# Nanobody variants against a RelE/StbE toxin

The surface covered by this nanobody consisted of a β-strand near the target's N-terminus and the neighbouring helices, which together presented a hydrophobic patch bordered by charged side chains. The target was a RelE/StbE replicon stabilization toxin from Archaeoglobaceae. All structures and effects on binding described here were computed, not measured.

Target sequence: MSFKVELSERAVKDLKKFGKKDLERVFKTIEKLDDPFSLDIKKIKGNIYRVKAGRKIRLIIEIDFKEMTVLVARIDWRDRVYDRL

Starting nanobody: QVQLQESGGGLVQPGGSLRLSCAASGFTFGDYDMSWVRQAPGEGREWVSYINKNGKIVYYADSVKGRFTIARDNVKNTLYLLMDSLKSDDTAVYYCARIAPDAVNFLEFDALDVWGQGTQVTVSS

This is the structural model for those sequences.
């Protein structure tokens, strides 16, 4: 089962704060979101989940099971990613 | 030689639809992420959409989300932008652009290493 992966405008802005090594790790994780439950995923609330991109970085995603779409909503350091949710 | 060539622009009424095509040649199309960028008269460039090399990851500017669809056909070496529910604000020259493989800031214009010549889209009643 394969999901389409979409980046939000906020997630694109979030990506600009990371250096090259961290961006590579984040994009490797994003590429695997076509099968989101194969990843280290944790339900936060409703259709909102957290995915780990290495030790320091977290993605907040929204999964739409009707449209088979994963929206990457936020990307941040693990100690910052829940701020302003 | 590396080339991108857009087609499918034209004059359309508000609420109408167009399909833009971008034919790629001279490089391995399926190895590159691609984008659509537009520029309205007298304005700066706007990053409209992005698609990664295998077509699984997309991005849309908020101004077009829900109305535009980016797609690619790596067999035919062609990028598409399907535009529905067109508005006068969509009037612009639309460019197909290739993202450099080592780009760090992929939604910055200096990350785009190959550009097409552009195709005009005019939305007018």
């Amino acid at each position: 089962m394969s999901f389409k992966v979409e980046l939000s405008e906020r997630a694109v802005k979030d990506l600009k704060k990371f250096g090259k090594k961290d961006l590579e790790r984040v994009f490797k994780t994003i590429e695997k979101l076509d099968d989101p439950f194969s990843l280290d995923i944790k339900k936060i609330k409703g259709n909102i989940y957290r995915v780990k991109a290495g030790r320091k970085i977290r993605l907040i995603i929204e999964i739409d099971f009707k449209e088979m779409t994963v929206l990457v909503a936020r990307i941040d350091w693990r100690d910052r990613v829940y701020d302003r949710l | 030689q590396v080339q991108l060539q857009e087609s499918g622009g034209g004059l359309v009424q508000p609420g109408g639809s167009l399909r833009l095509s971008c034919a790629a040649s001279g490089f391995t199309f399926g190895d590159y992420d691609m984008s659509w960028v537009r520029q309205a008269p007298g304005e700066g460039r706007e990053w409209v959409s992005y698609i990664n090399k295998n077509g699984k990851i997309v991005y849309y500017a908020d101004s077009v989300k829900g109305r535009f669809t980016i797609a690619r056909d790596n067999v035919k070496n062609t990028l598409y932008l399907l535009m529905d529910s067109l508005k006068s604000d969509d009037t612009a020259v639309y460019y197909c652009a290739r993202i450099a493989p080592d780009a760090v800031n992929f939604l910055e214009f200096d990350a785009l290493d190959v550009w097409g010549q552009g195709t005009q889209v005019t939305v007018s009643s």

Numbering runs sequentially along each chain and does not follow an antibody scheme. In the starting model, CDR2 residues K56 and V58 paired with the target strand through backbone hydrogen bonds, while CDR3 lay against the helices. Each mutant was made from, and compared with, the best design at that point, called the parent.

## CDR2 and CDR3 around the target strand

Following I57H, the binder was predicted to bind far less tightly. Its I57 had rested against target V5, L7, I30 and E31. A polar imidazole probably suited this largely greasy site poorly, though the mutant gave no reliable binding geometry to inspect.

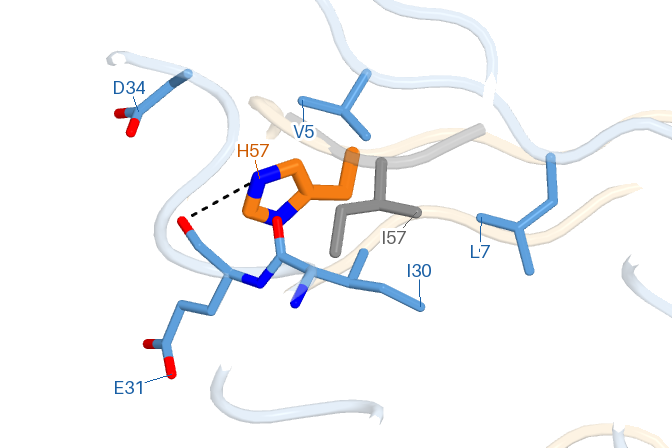
I57H beside target V5, L7, I30 and E31, with the old side chain gray, the new one orange and target residues blue. The close-ups each come from a single predicted structure, whose polar contacts are dashed; some don't hold up in repeat predictions, and the text doesn't count them.

L107F, compared with the parent, was predicted to enhance affinity. Leucine at this CDR3 position had packed only against target V12, whereas phenylalanine also reached L7 and L15, plausibly burying more hydrophobic surface. Elsewhere, binder G55 gained a backbone hydrogen bond to target K4, and binder F106 lost contact with target L15. This mutant became the parent.

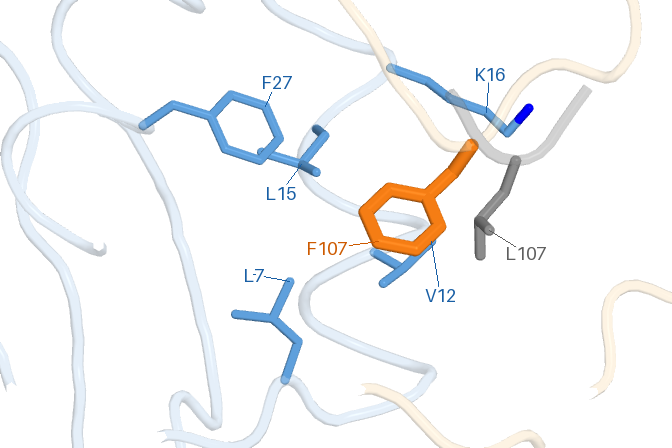
L107F with target L7, V12 and L15.

Y59N registered a drop in predicted affinity. The CDR2 tyrosine had lain across target L7, S8, E9 and V12, where the strand leads into a helix. Asparagine hydrogen-bonded to the L7 backbone but packed only against V12, suggesting that the new bond could not replace the ring's coverage.

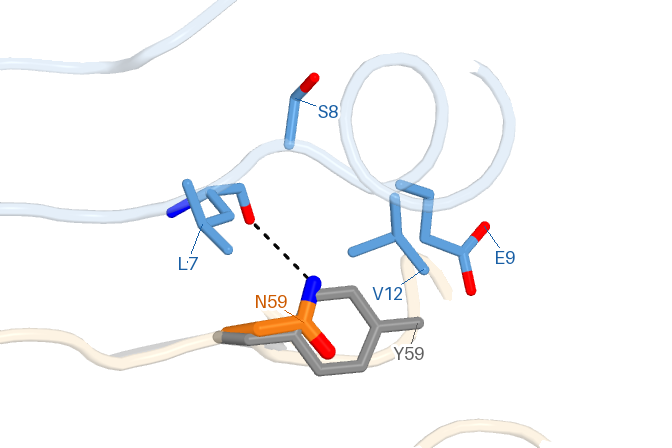
Y59N with target L7, S8, E9 and V12.

## CDR3 against the helices

Following N105Q/F106M, the binder was expected to bind about as tightly as the parent. Its N105 had grazed target K16, and the longer glutamine only brushed L15, K16, F18 and L23. Methionine preserved the contact between binder position 106 and target F27, which apparently did not require an aromatic partner. Neither edit was kept.

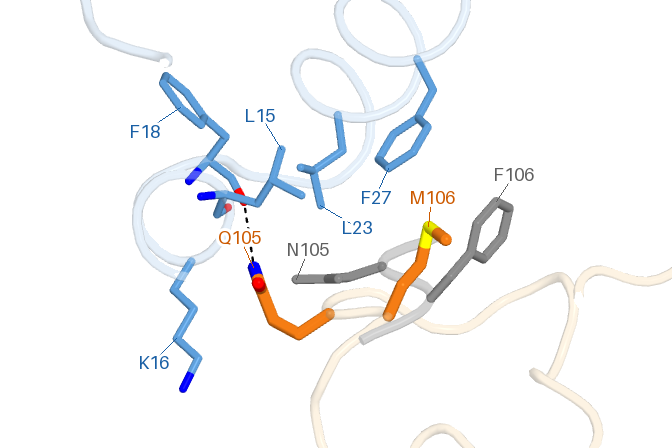
N105Q/F106M with target L15, K16, F18, L23 and F27.

F107G was predicted to reduce affinity relative to the parent. The ring had covered target L7, V12 and L15, while glycine scarcely reached V12 and K16. Binder F106 picked up the vacated contacts, but that apparently did not make up for a missing side chain and perhaps a floppier loop.

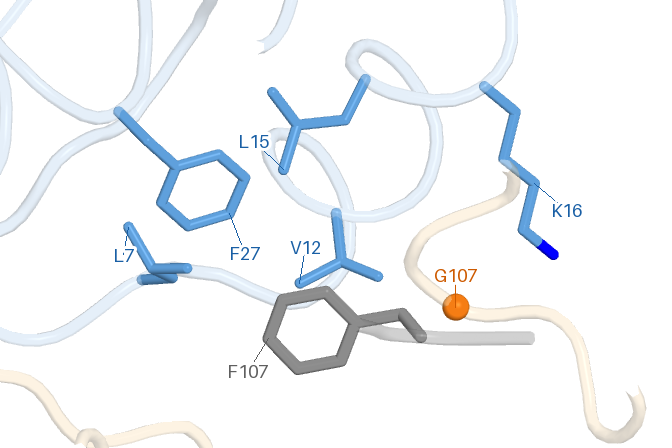
F107G with target L7, V12, L15 and K16.

## The hydrophobic patch and its charged rim

For I57V/I99T, the affinity prediction went up, and both edits were carried forward. Valine touched the same target residues as isoleucine: V5, L7, I30 and E31. Binder position 99, in CDR3, had no consistent target contact before or after. The contacts therefore did not explain the gain, and neither edit could be credited alone.

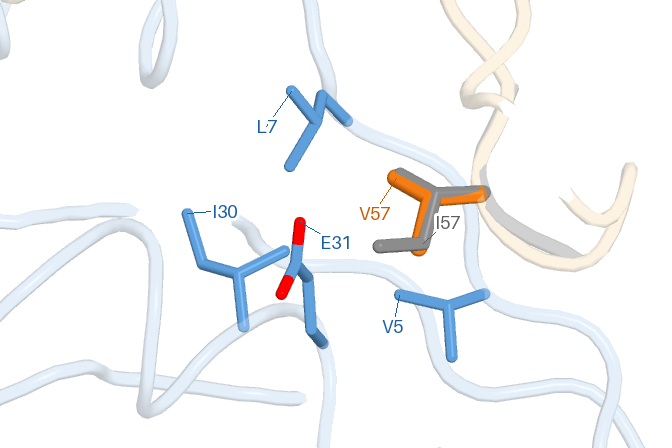
I57V with target V5, L7, I30 and E31.

Following F106P, the binder was predicted to bind more tightly. Proline stayed against target F27, and binder N105 now settled onto target L15. Because proline restricts the backbone, it may have held CDR3 in a favourable shape while still offering a nonpolar surface. The edit joined the parent.

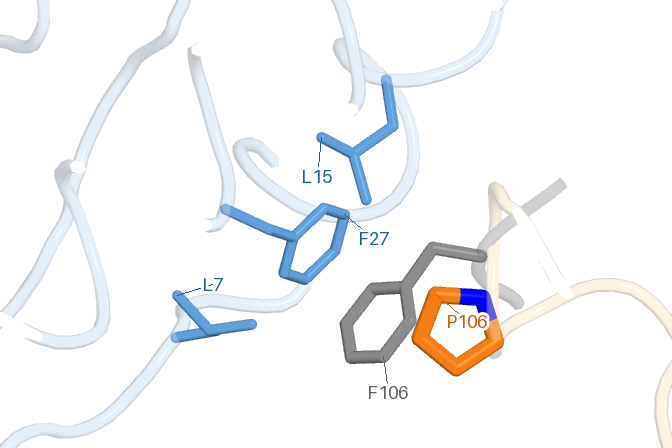
F106P with target L7, L15 and F27.

K56W/V57W, compared with that parent, was predicted to reduce affinity sharply. Binder W56 kept the backbone bond to target V5 and lay against V5, E31 and D34, but lysine's salt bridge to D34 was gone. Binder W57 added target F27 to valine's contacts with V5, L7 and I30. Meanwhile, binder Y59 and F107 lost target L7, and binder N105 lost target L15. Crowding, the missing charge or both could have been responsible.

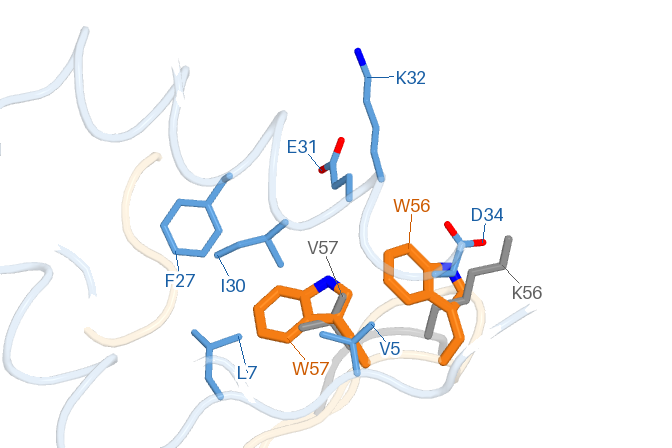
K56W/V57W with target V5, L7, F27, I30, E31 and D34.

K56R/V57I came back roughly flat in predicted affinity and was not kept. Arginine retained both the backbone bond to target V5 and the salt bridge to D34, while isoleucine added target E31 to valine's contacts. A positive charge beside a branched aliphatic residue seemed acceptable in either form.

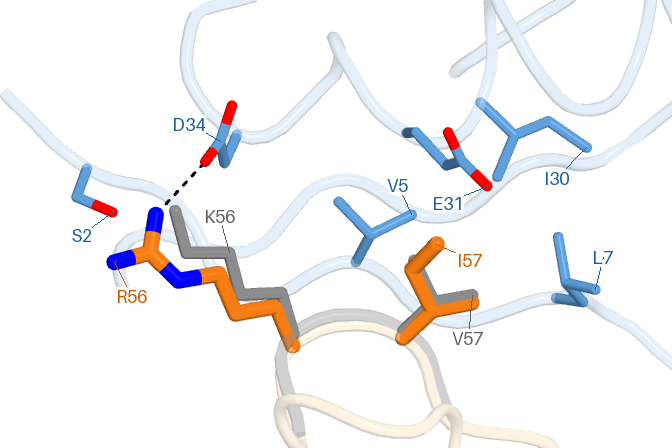
K56R/V57I with target V5, L7, I30, E31 and D34.

Following E108D, modelled binding was about as tight as before, so the parent stood. Binder E108 had formed a salt bridge with target K16 in the starting design but hardly reached it in this parent. The shorter aspartate made no lasting contact, probably giving up little. Binder N105 also came away from target L15.

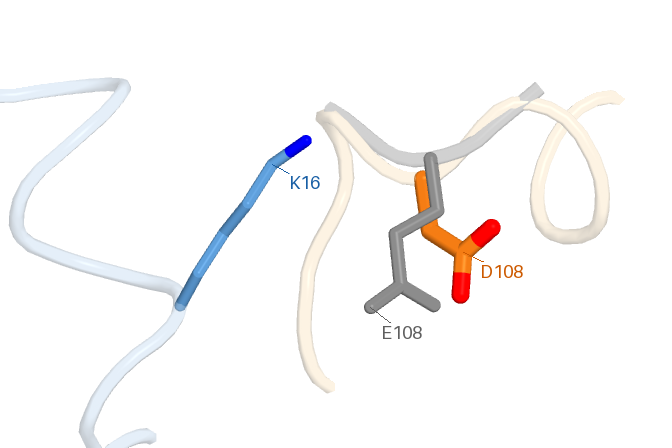
E108D with target K16.

V57F was predicted to weaken affinity relative to the parent. The ring kept valine's contacts with target V5, L7 and I30 and extended to F27, while binder N105 lost target L15. That loss had been tolerated with E108D, so a poor fit for the bulky ring seemed the likelier cause.

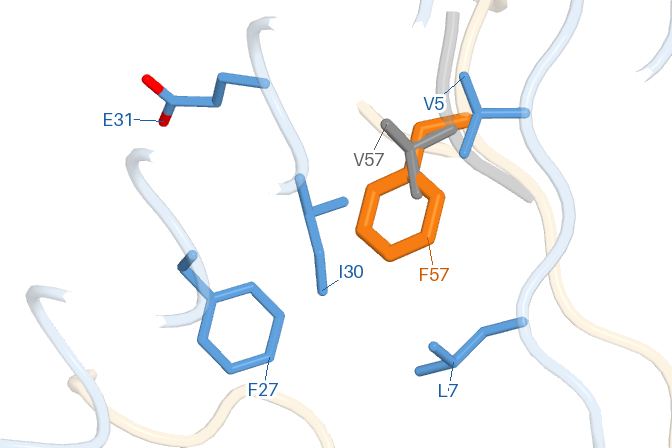
V57F with target V5, L7, F27 and I30.

## The helical face from target E9 to F27

F107L read as essentially level in predicted affinity, and the parent kept phenylalanine. The ring had touched target L7, V12, L15 and F27, whereas leucine held only V12, and binder N105 lost target L15. The contacts did not explain why reversing an earlier gain cost so little. The edits adopted since may have made the ring less important.

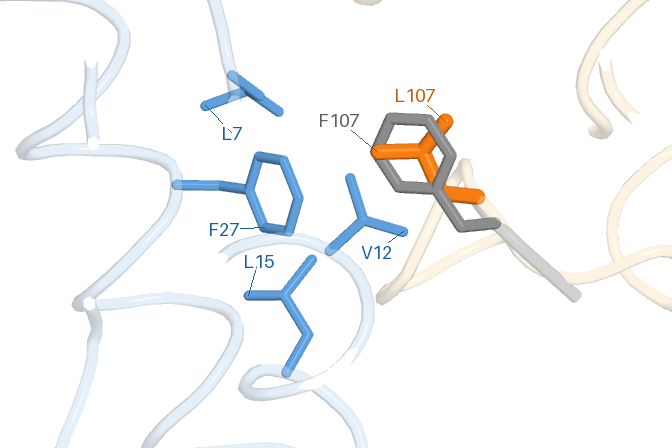
F107L with target L7, V12, L15 and F27.

Following Y59H/F107L, the binder was expected to bind about as well as the parent, and neither edit was adopted. Leucine again held only target V12, and binder N105 again lost target L15. Histidine gave up tyrosine's packing against target L7 and S8, but hydrogen-bonded to the L7 backbone and still covered E9 and V12. Asparagine had made the same bond in an earlier parent, so histidine's ring may have been what made it tolerable.

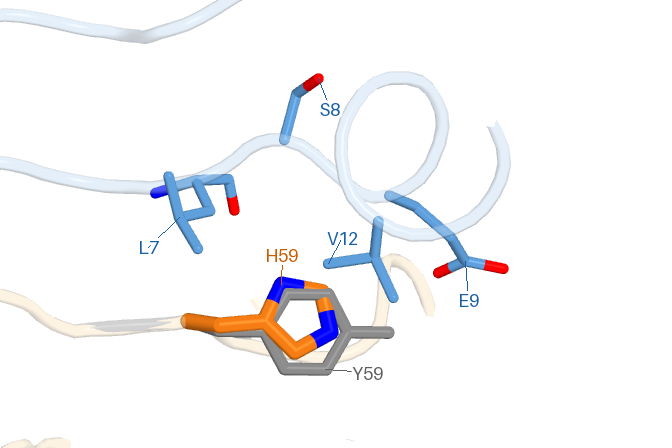
Y59H with target L7, S8, E9 and V12.

Y59W/F107I, compared with the parent, was predicted to reduce affinity greatly. Tryptophan kept target L7, E9 and V12 but lost S8, and isoleucine, like leucine, touched only V12. Those changes hardly accounted for so large a drop. The bigger indole or isoleucine's β-branching may have fitted badly, but neither edit was tested alone.

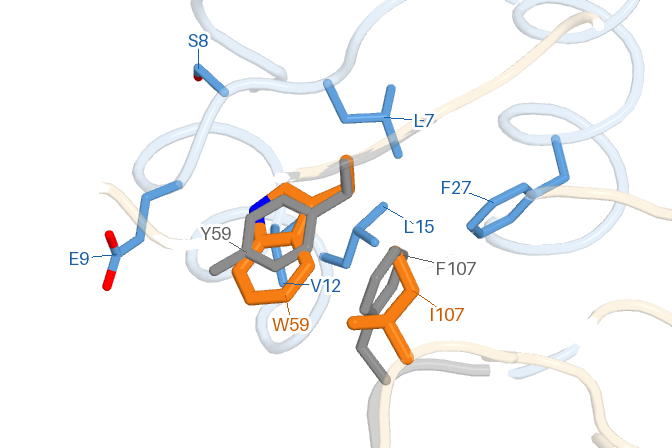
Y59W/F107I with target L7, S8, E9, V12, L15 and F27.

With V104P, computed affinity stayed about flat, and the parent kept valine. This CDR3 residue had leaned on target K20 and L23, while proline reached only K20, suggesting that the L23 contact contributed little.

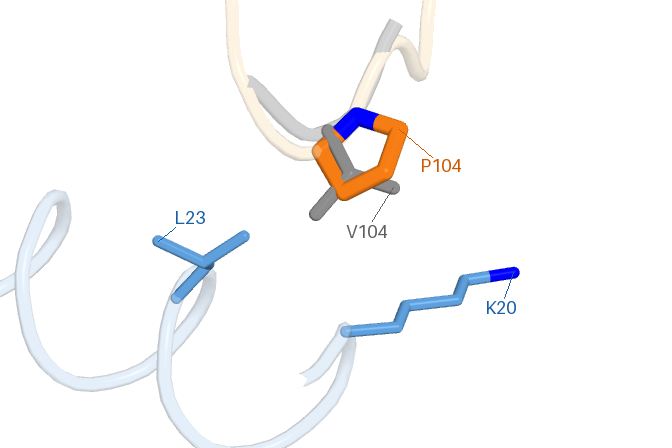
V104P with target K20 and L23.

Following F107L/E108D, the binder was predicted to bind about as tightly as the parent, which stayed unchanged. Leucine retained only target V12, aspartate lost the faint touch on target K16, and binder N105 left target L15. Each edit had been tolerated alone, and combining them exposed no clear penalty.

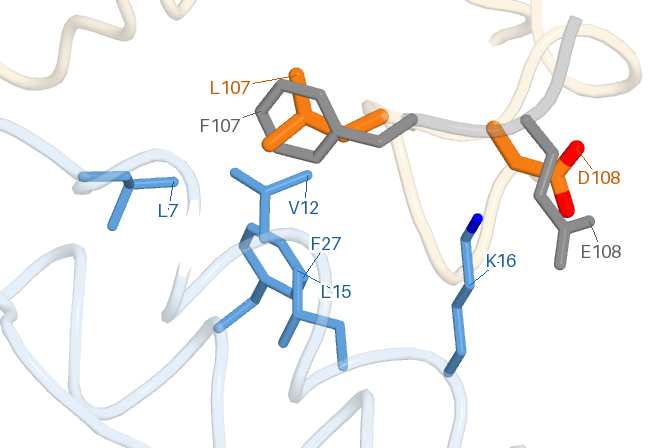
F107L/E108D with target L7, V12, L15, K16 and F27.

## The whole interface

The best design was I57V/I99T/F106P/L107F. It had a confidently modelled interface and was predicted to bind far better than the starting nanobody.

Final sequence: QVQLQESGGGLVQPGGSLRLSCAASGFTFGDYDMSWVRQAPGEGREWVSYINKNGKVVYYADSVKGRFTIARDNVKNTLYLLMDSLKSDDTAVYYCARTAPDAVNPFEFDALDVWGQGTQVTVSS

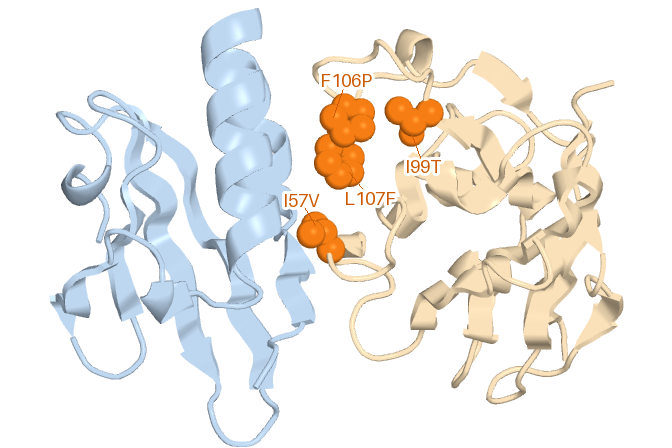
The final complex, with the target pale blue, the binder pale orange and side chains that differ from the start as orange spheres.

The predictions favoured a binder that paired its CDR2 backbone with target V5 and L7 and covered the adjacent hydrophobic patch. Lysine or arginine at binder position 56 complemented target D34. Framework K65 also formed a salt bridge with target E6, though it was never varied. Binder position 57 suited a compact aliphatic side chain, valine or isoleucine, and position 59 suited a medium-sized ring, tyrosine or histidine.

In CDR3, the predictions favoured proline at 106 against target F27 and a sizeable hydrophobic residue at 107 over target V12. Phenylalanine served best there early on, and leucine matched it in the later parent. Binder positions 104, 105 and 108 tolerated the replacements tried. The models argued against histidine or bulky aromatics at 57, asparagine at 59, glycine at 107, and the pairs K56W/V57W and Y59W/F107I.